# Tuning a minibinder against a Rhizomicrobium peptidase domain

The starting design is an 88-residue minibinder that lays its first strand alongside a strand of its target, a peptidase S24/S26A/S26B/S26C domain-containing protein from a Rhizomicrobium species. Every structure and every effect on binding described here comes from computation, with no experiment behind it.

Target sequence: MTYDGGNTTGFPSPATIYLEKVINLAEILDLRRPSRYPVRVVGGALPARGIAERDILVVDSSLDRASGRICVAMAAGEVFLAVLKRTGPTWHLVRGGGGEIEVTGDLEVFGIVTSIVREAV

Starting binder: SNDIRRAYIQIEILPGGFAVDVVVVEEDEDGEKKILGAFRVVYDGDKEKFLKELEELEKELKKLIDDEELKWVKKAFKDIRRLQEFAR

The predicted pose of the binder on its target:
């Protein structure tokens, strides 16, 4: 739950300074509400769609799915980014490696990516 | 007091799971910001552990932020918990 004080490397990811930058962004973009989430990409980027590692995505869980949109989805205990693709009456998710997964009862679209924020470094 | 406390939530997509980060910030009348707590709950395949730790985080946040701020955080946590209802 909290930082592990018994392990000097127990907090596995962003420094406090980086979190402060995300805090400022959340105030500007009105992200302190139930349906909008800043989502940081640490794995599973979509470079073909312009999403790189360490990007911050604004994800809206209240939006309906639409073909061509980028989403956060989950299946088989995994949360990942994918592109929604509708083929006739069926939906598929296209991941960064090009693999497609048919949307079935064992898969859920959590929310739609509405904005991409990249730190200029 | 005139100090305002706000919670900020971030999700991180990780190899093999995801994390929920929450930072509580206090801002004084001069606009100076101070981090009161930084919390992280990780889903790594153990759904029961993740849900228990998120519930524990909610209890810790109750000590730090007022009821109105906690209300929206609870709604966000309920939405985030839906991720685990379909996990396998």

Binder I11 and I13 form backbone hydrogen bonds with the target stretch from P38 to G43. The binder's sheet also covers target helix residues L19, V22 and I23, while its second helix runs past target R32, Y37 and F110.

Each mutant is built on the template, meaning the best design so far, and is compared with it. Edits always refer to the binder.

## The first strand and its neighbours

Assuming the binder acquires E12D/K33E, the complex is predicted to be far less stable. In the template, E12 forms a salt bridge with target R40, and K33 forms one with target E27. Aspartate shortens the reach of the first pair, and glutamate turns the second into like charges. Either could hurt, but the mutant yields no reliable model to inspect.

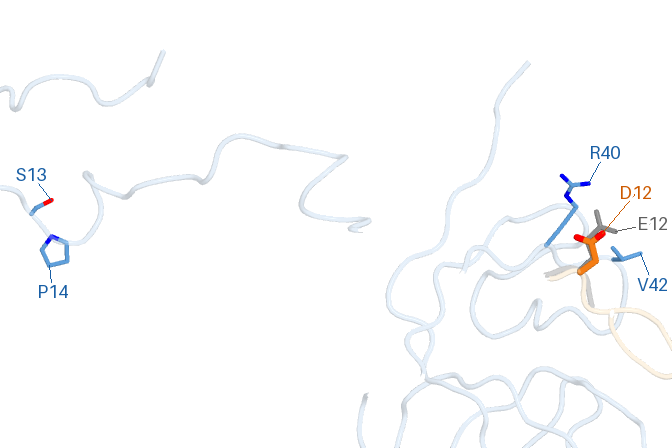
E12D near target P14, R40 and V42, with the old side chain gray, the new one orange and target residues blue. Dashes in these pictures mark polar contacts in a single prediction; only those that persist from model to model count as bonds in the text.

Against the template, I13P/D79E is predicted to be far worse. I13 nestles among target V39, V72, V79 and L81, and D79 hydrogen bonds to target Y37 and S61. Proline lacks the backbone NH used in strand pairing, which makes it a natural suspect, though the longer glutamate could also misfit. With no trustworthy pose, the cause stays open.

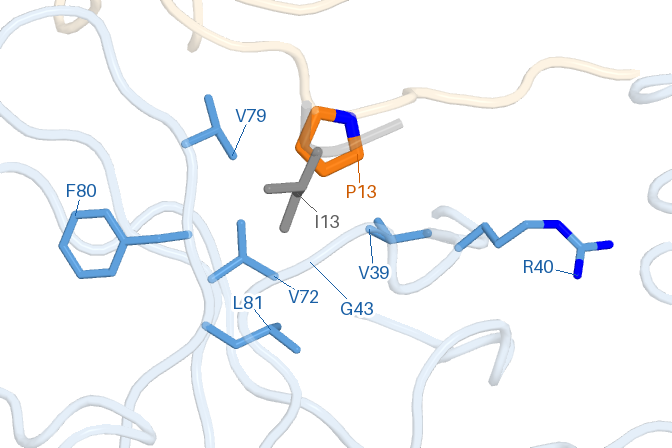
I13P with target V39, R40, G43, V72, V79 and L81.

In silico, I11V/A38V should sharply lower affinity. I11 rests against target Y37, V39 and F110, while A38 only grazes target Y3. Valine at 11 can still pair through its backbone but has one less carbon to fill the space. That explanation is an inference, since this mutant also fails to dock convincingly.

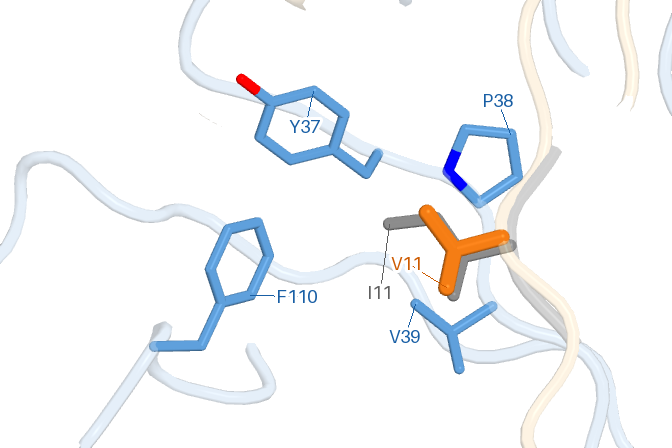
I11V beside target Y37, P38, V39 and F110.

With Q10F/F86Y, the complex is expected to be more stable. Q10 touches target V22 and P38, and phenylalanine extends that contact to Y18 and L19, plausibly a better match for a largely nonpolar patch. Y86 keeps the old ring's contact with target E108 and adds M74. Either edit could be responsible, and both enter the template.

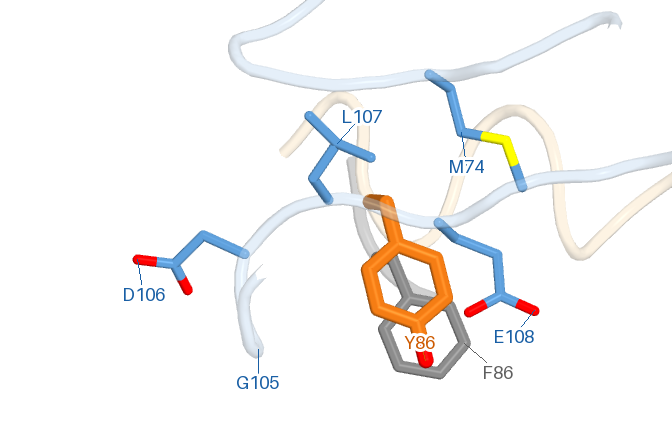
F86Y with target M74, E108 and nearby residues.

## The second helix, third strand and tail

Compared with this new template, A38S/D79S is predicted to be far worse. Position 38 is marginal to the interface before and after. Serine at 79, however, gives up the hydrogen bonds to target Y37 and S61, perhaps because it is too short, and binder R82 loses its hold on target F110. A new backbone hydrogen bond from binder A76 to target Y37 apparently cannot compensate.

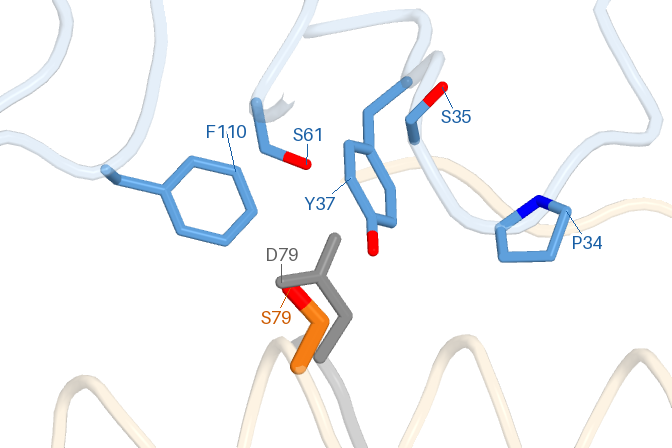
D79S facing target P34, Y37, S61 and F110.

The modelling says A38V/A87Y should raise affinity. V38 only brushes target Y3 and L19, as alanine does. Y87 trades a backbone hydrogen bond and contact with target G77 for a nonpolar contact with V79. Contacts shift elsewhere too, so the source of the gain is unclear. Both edits are kept, and their success points to I11V as the likelier problem in the earlier pairing with A38V.

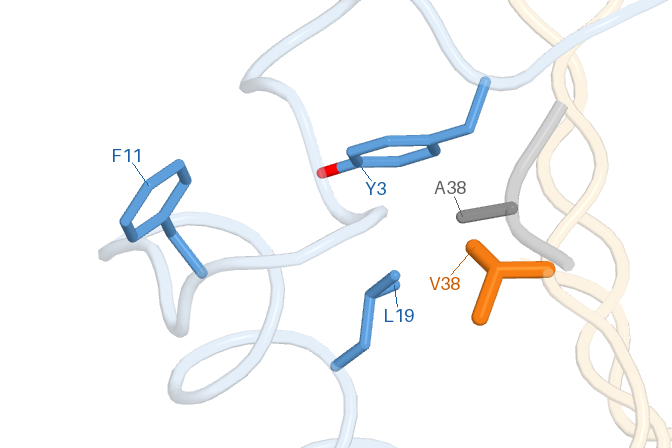
A38V near target Y3, F11 and L19.

If the binder takes on R40H/A76F/R82F, the predicted complex is much less stable, with no dependable pose. Binder R40 lightly skirts the target's N-terminus, A76 sits against target Y37, and R82 hydrogen bonds to the backbone of target F110. Phenylalanine cannot make that bond at 82 and may be too bulky at 76, but the edits cannot be judged separately.

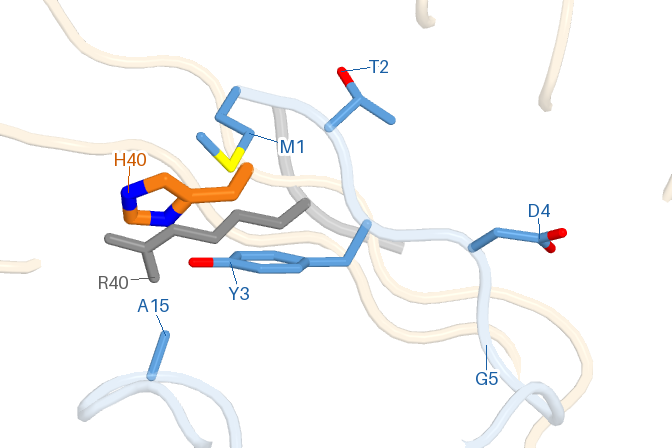
R40H alongside target M1 through G5 and A15.

Set against the template, V23M/K75V/A76Y comes out far worse in the prediction. V23 meets target L19 and I23, and K75 lies against target P34. No credible complex emerges to show what their replacements do. This is another large ring at 76, so crowding near target Y37 is a reasonable, unproven guess.

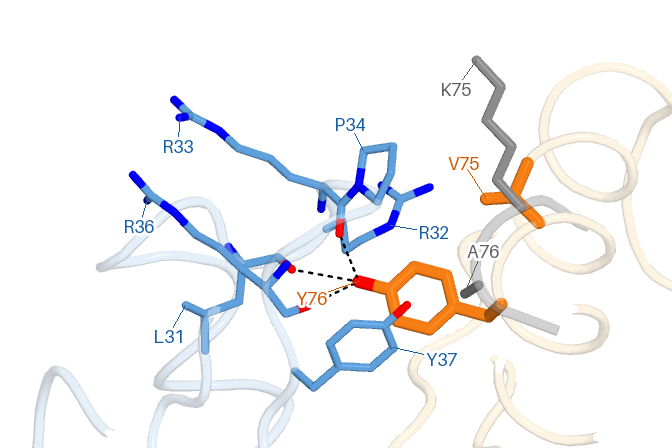
A76Y and K75V near target R32, R33, P34 and Y37.

## Around target R32 and the L19 patch

Computationally, W72R/Y87A should lower affinity. W72 leans on target R32 and R33. Arginine gains a hydrogen bond to the backbone of R32, but loses R33 and brings two positive charges close together. Alanine at 87 lets go of target V79 and returns to G77. The losses seem to outweigh the new bond, and the template stands.

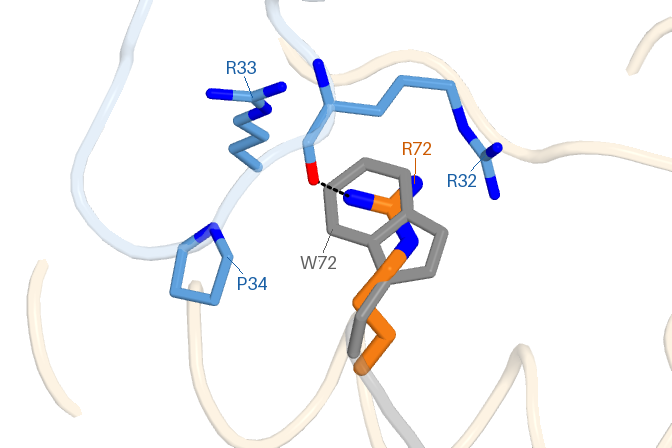
W72R beside target R32, R33 and P34.

Given F10L/W72R/Y87A, the complex is predicted to be far more stable. This mutant differs from the previous one only by F10L, so leucine earns the credit for the reversal. In the current template, F10 reaches just target V22 and P38, whereas L10 also engages Y18, L19 and V39. A flexible, branched side chain probably fits between the target's helix and strand better than a flat ring.

R72 again bonds to the backbone of target R32, and A87 hardly meets the target. All three edits are carried forward, although the latter two have shown no benefit of their own.

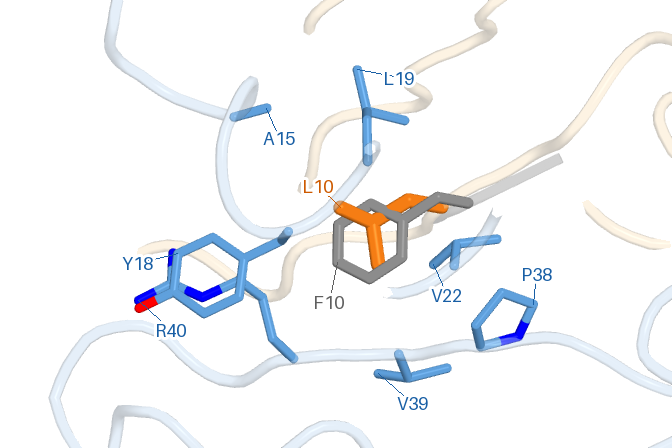
F10L among target Y18, L19, V22, P38 and V39.

## Across the sheet and the flanking helix

Relative to the updated template, G37K/A76S/L83M is predicted to be far worse. G37 sits lightly by target Y3, G5 and G6, and lysine finds no lasting partner. S76 adds a backbone hydrogen bond to target Y37, and M83 keeps leucine's contacts with target M74, V79 and F110. These local changes explain little, though binder R40 does lose its backbone pairing with target T2.

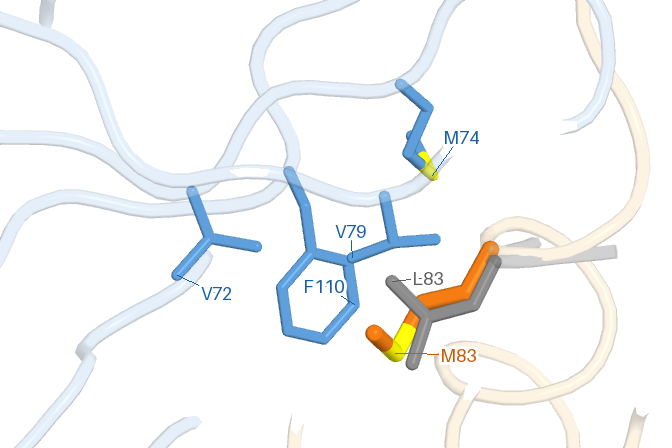
L83M with target V72, M74, V79 and F110.

In the calculations, D21Y/A76S should weaken binding considerably. D21 lies against target A15 and L19, while tyrosine keeps only a faint contact with L19. Position 76 barely reaches target Y37 with either side chain. Binder L10 also loses target Y18, suggesting that the ring at 21 may disturb the neighbouring fit.

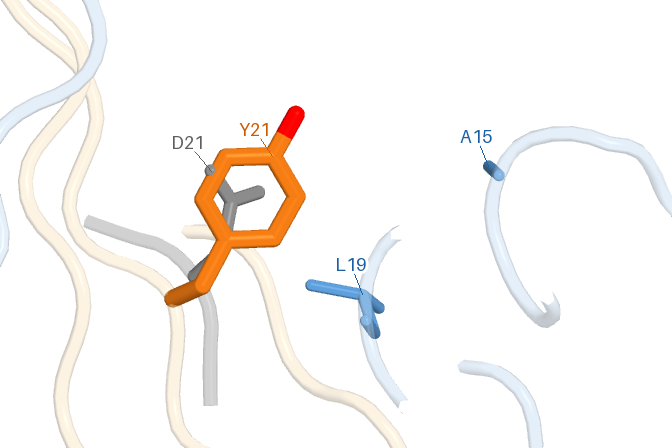
D21Y next to target A15 and L19.

Should the binder carry F18W/R72V, the modelled complex becomes far less stable. Tryptophan keeps the contact of F18 with target V79 and adds M74. Valine, meanwhile, drops the hydrogen bond to the backbone of target R32, and binder R6 loses its salt bridge to target E27. The extra ring surface is no guarantee of a gain when polar links are lost alongside it.

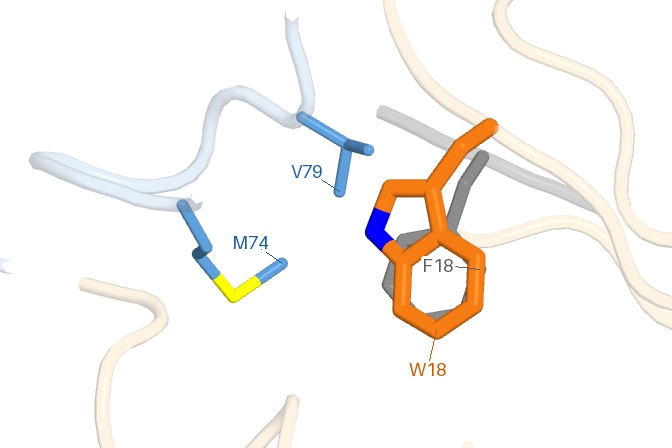
F18W against target M74 and V79.

Weighed against the template, D21Y/G37K is also predicted to be far worse. Y21 touches target L19 but not A15, and K37 now rests on target Y3. Binder L10 loses target V39, and the salt bridge from binder R6 to target E27 disappears. Both edits have appeared in other poor mutants, though never alone, so neither can be singled out.

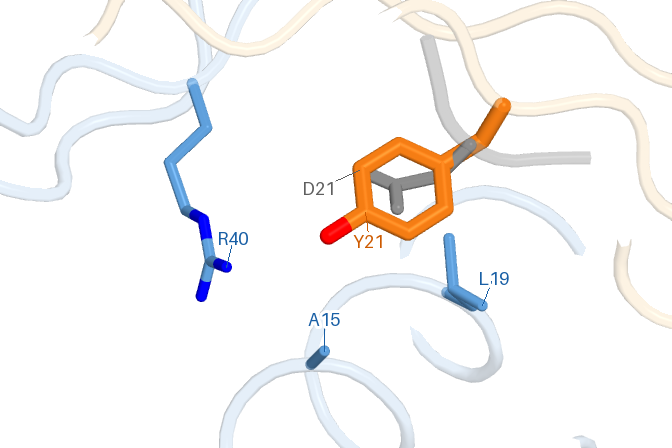
D21Y with target A15, L19 and R40.

By computation, R40Y/R72I should reduce affinity. Y40 preserves the backbone bond to target T2 and adds contacts with T2 and S13. Isoleucine at 72, like valine, barely reaches target R32 and forfeits the hydrogen bond there, and the salt bridge to target E27 is lost again. Short, branched side chains may be too stubby to support this edge.

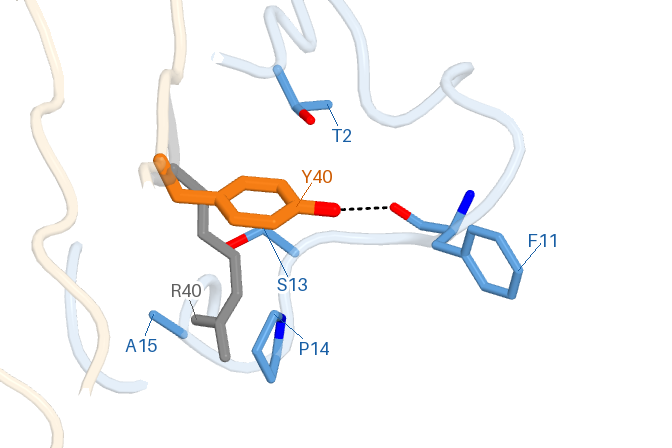
R40Y near target T2, F11, S13, P14 and A15.

With L10I/G37D in place, the complex is expected to be much less stable. Isoleucine retains target V22 and P38 but loses Y18, L19 and V39, the very contacts leucine brings. Branching closer to the backbone probably limits its reach. D37 has no consistent partner on the target, and replacing glycine may carry a cost of its own.

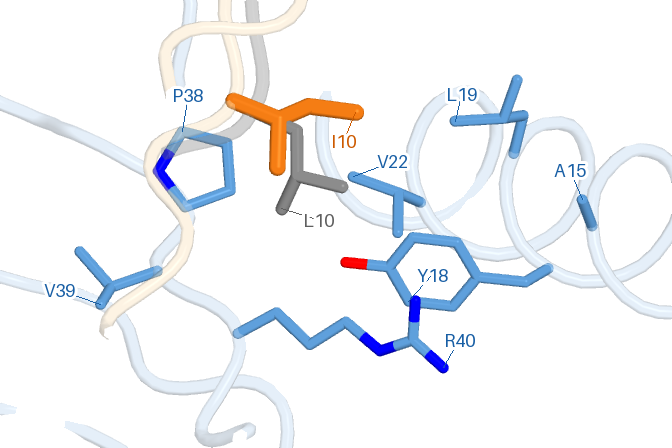
L10I among target Y18, L19, V22, P38 and V39.

Next to the template, P15Q/V41A/D79T is predicted to be worse. Q15 gives up proline's contact with target V42, and A41 gives up valine's with target M1. T79 keeps the hydrogen bond to target Y37 and touches F110, but loses S61. The binder's third strand also loses its backbone pairing with target T2 and D4, so the damage is probably spread across several sites.

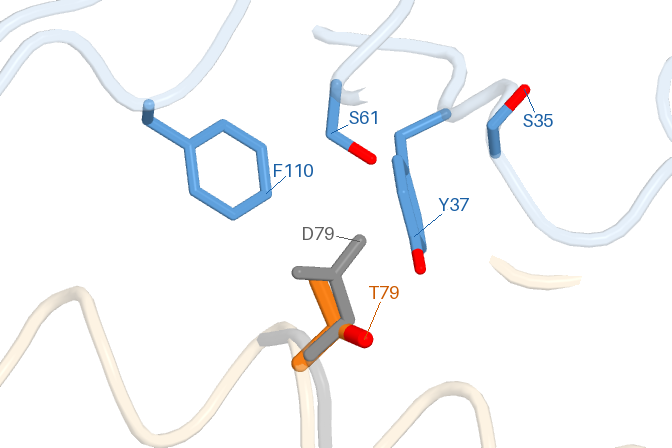
D79T facing target S35, Y37, S61 and F110.

## What this target wants

The best design overall is the template established by F10L/W72R/Y87A. It differs from the start by Q10L/A38V/W72R/F86Y, has a confidently modelled interface, and is predicted to bind far better.

Final binder: SNDIRRAYILIEILPGGFAVDVVVVEEDEDGEKKILGVFRVVYDGDKEKFLKELEELEKELKKLIDDEELKRVKKAFKDIRRLQEYAR

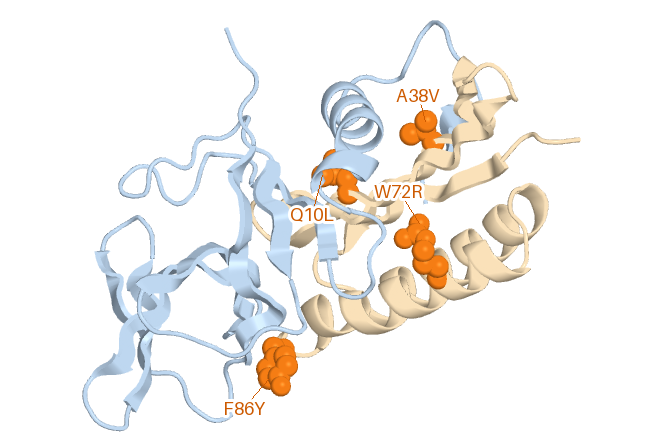
The final complex, with the target pale blue, the binder pale orange and side chains that differ from the start as orange spheres.

The predictions favor a binder that pairs its first strand with target P38 through V42 and supports that pairing with well-fitted nonpolar side chains. The clearest preference is leucine at binder position 10, reaching target Y18, L19, V22, P38 and V39. Isoleucines at 11 and 13 anchor the strand, with E12 between them meeting target R40. Binder V23 and V25 cover target I23, while F18 and L83 cover the patch around target V79.

Around that core, the models favor aspartate at 79 for target Y37 and S61, a long side chain at 72 for target R32, arginine at 82 for target E108 and F110, and tyrosine at 86 for target M74 and E108. The best design also pairs its third strand with the target's N-terminus.

The changes to avoid are less certain, because they come in combinations. Predicted binding falls in mutants that put proline into the pairing strand, shorten positions 11 or 12, make K33 acidic, or put a short, branched residue at 72. It also falls whenever binder D21, G37, A76 or D79 is replaced. On this surface, the predictions favor a close fit and intact hydrogen bonds over added bulk.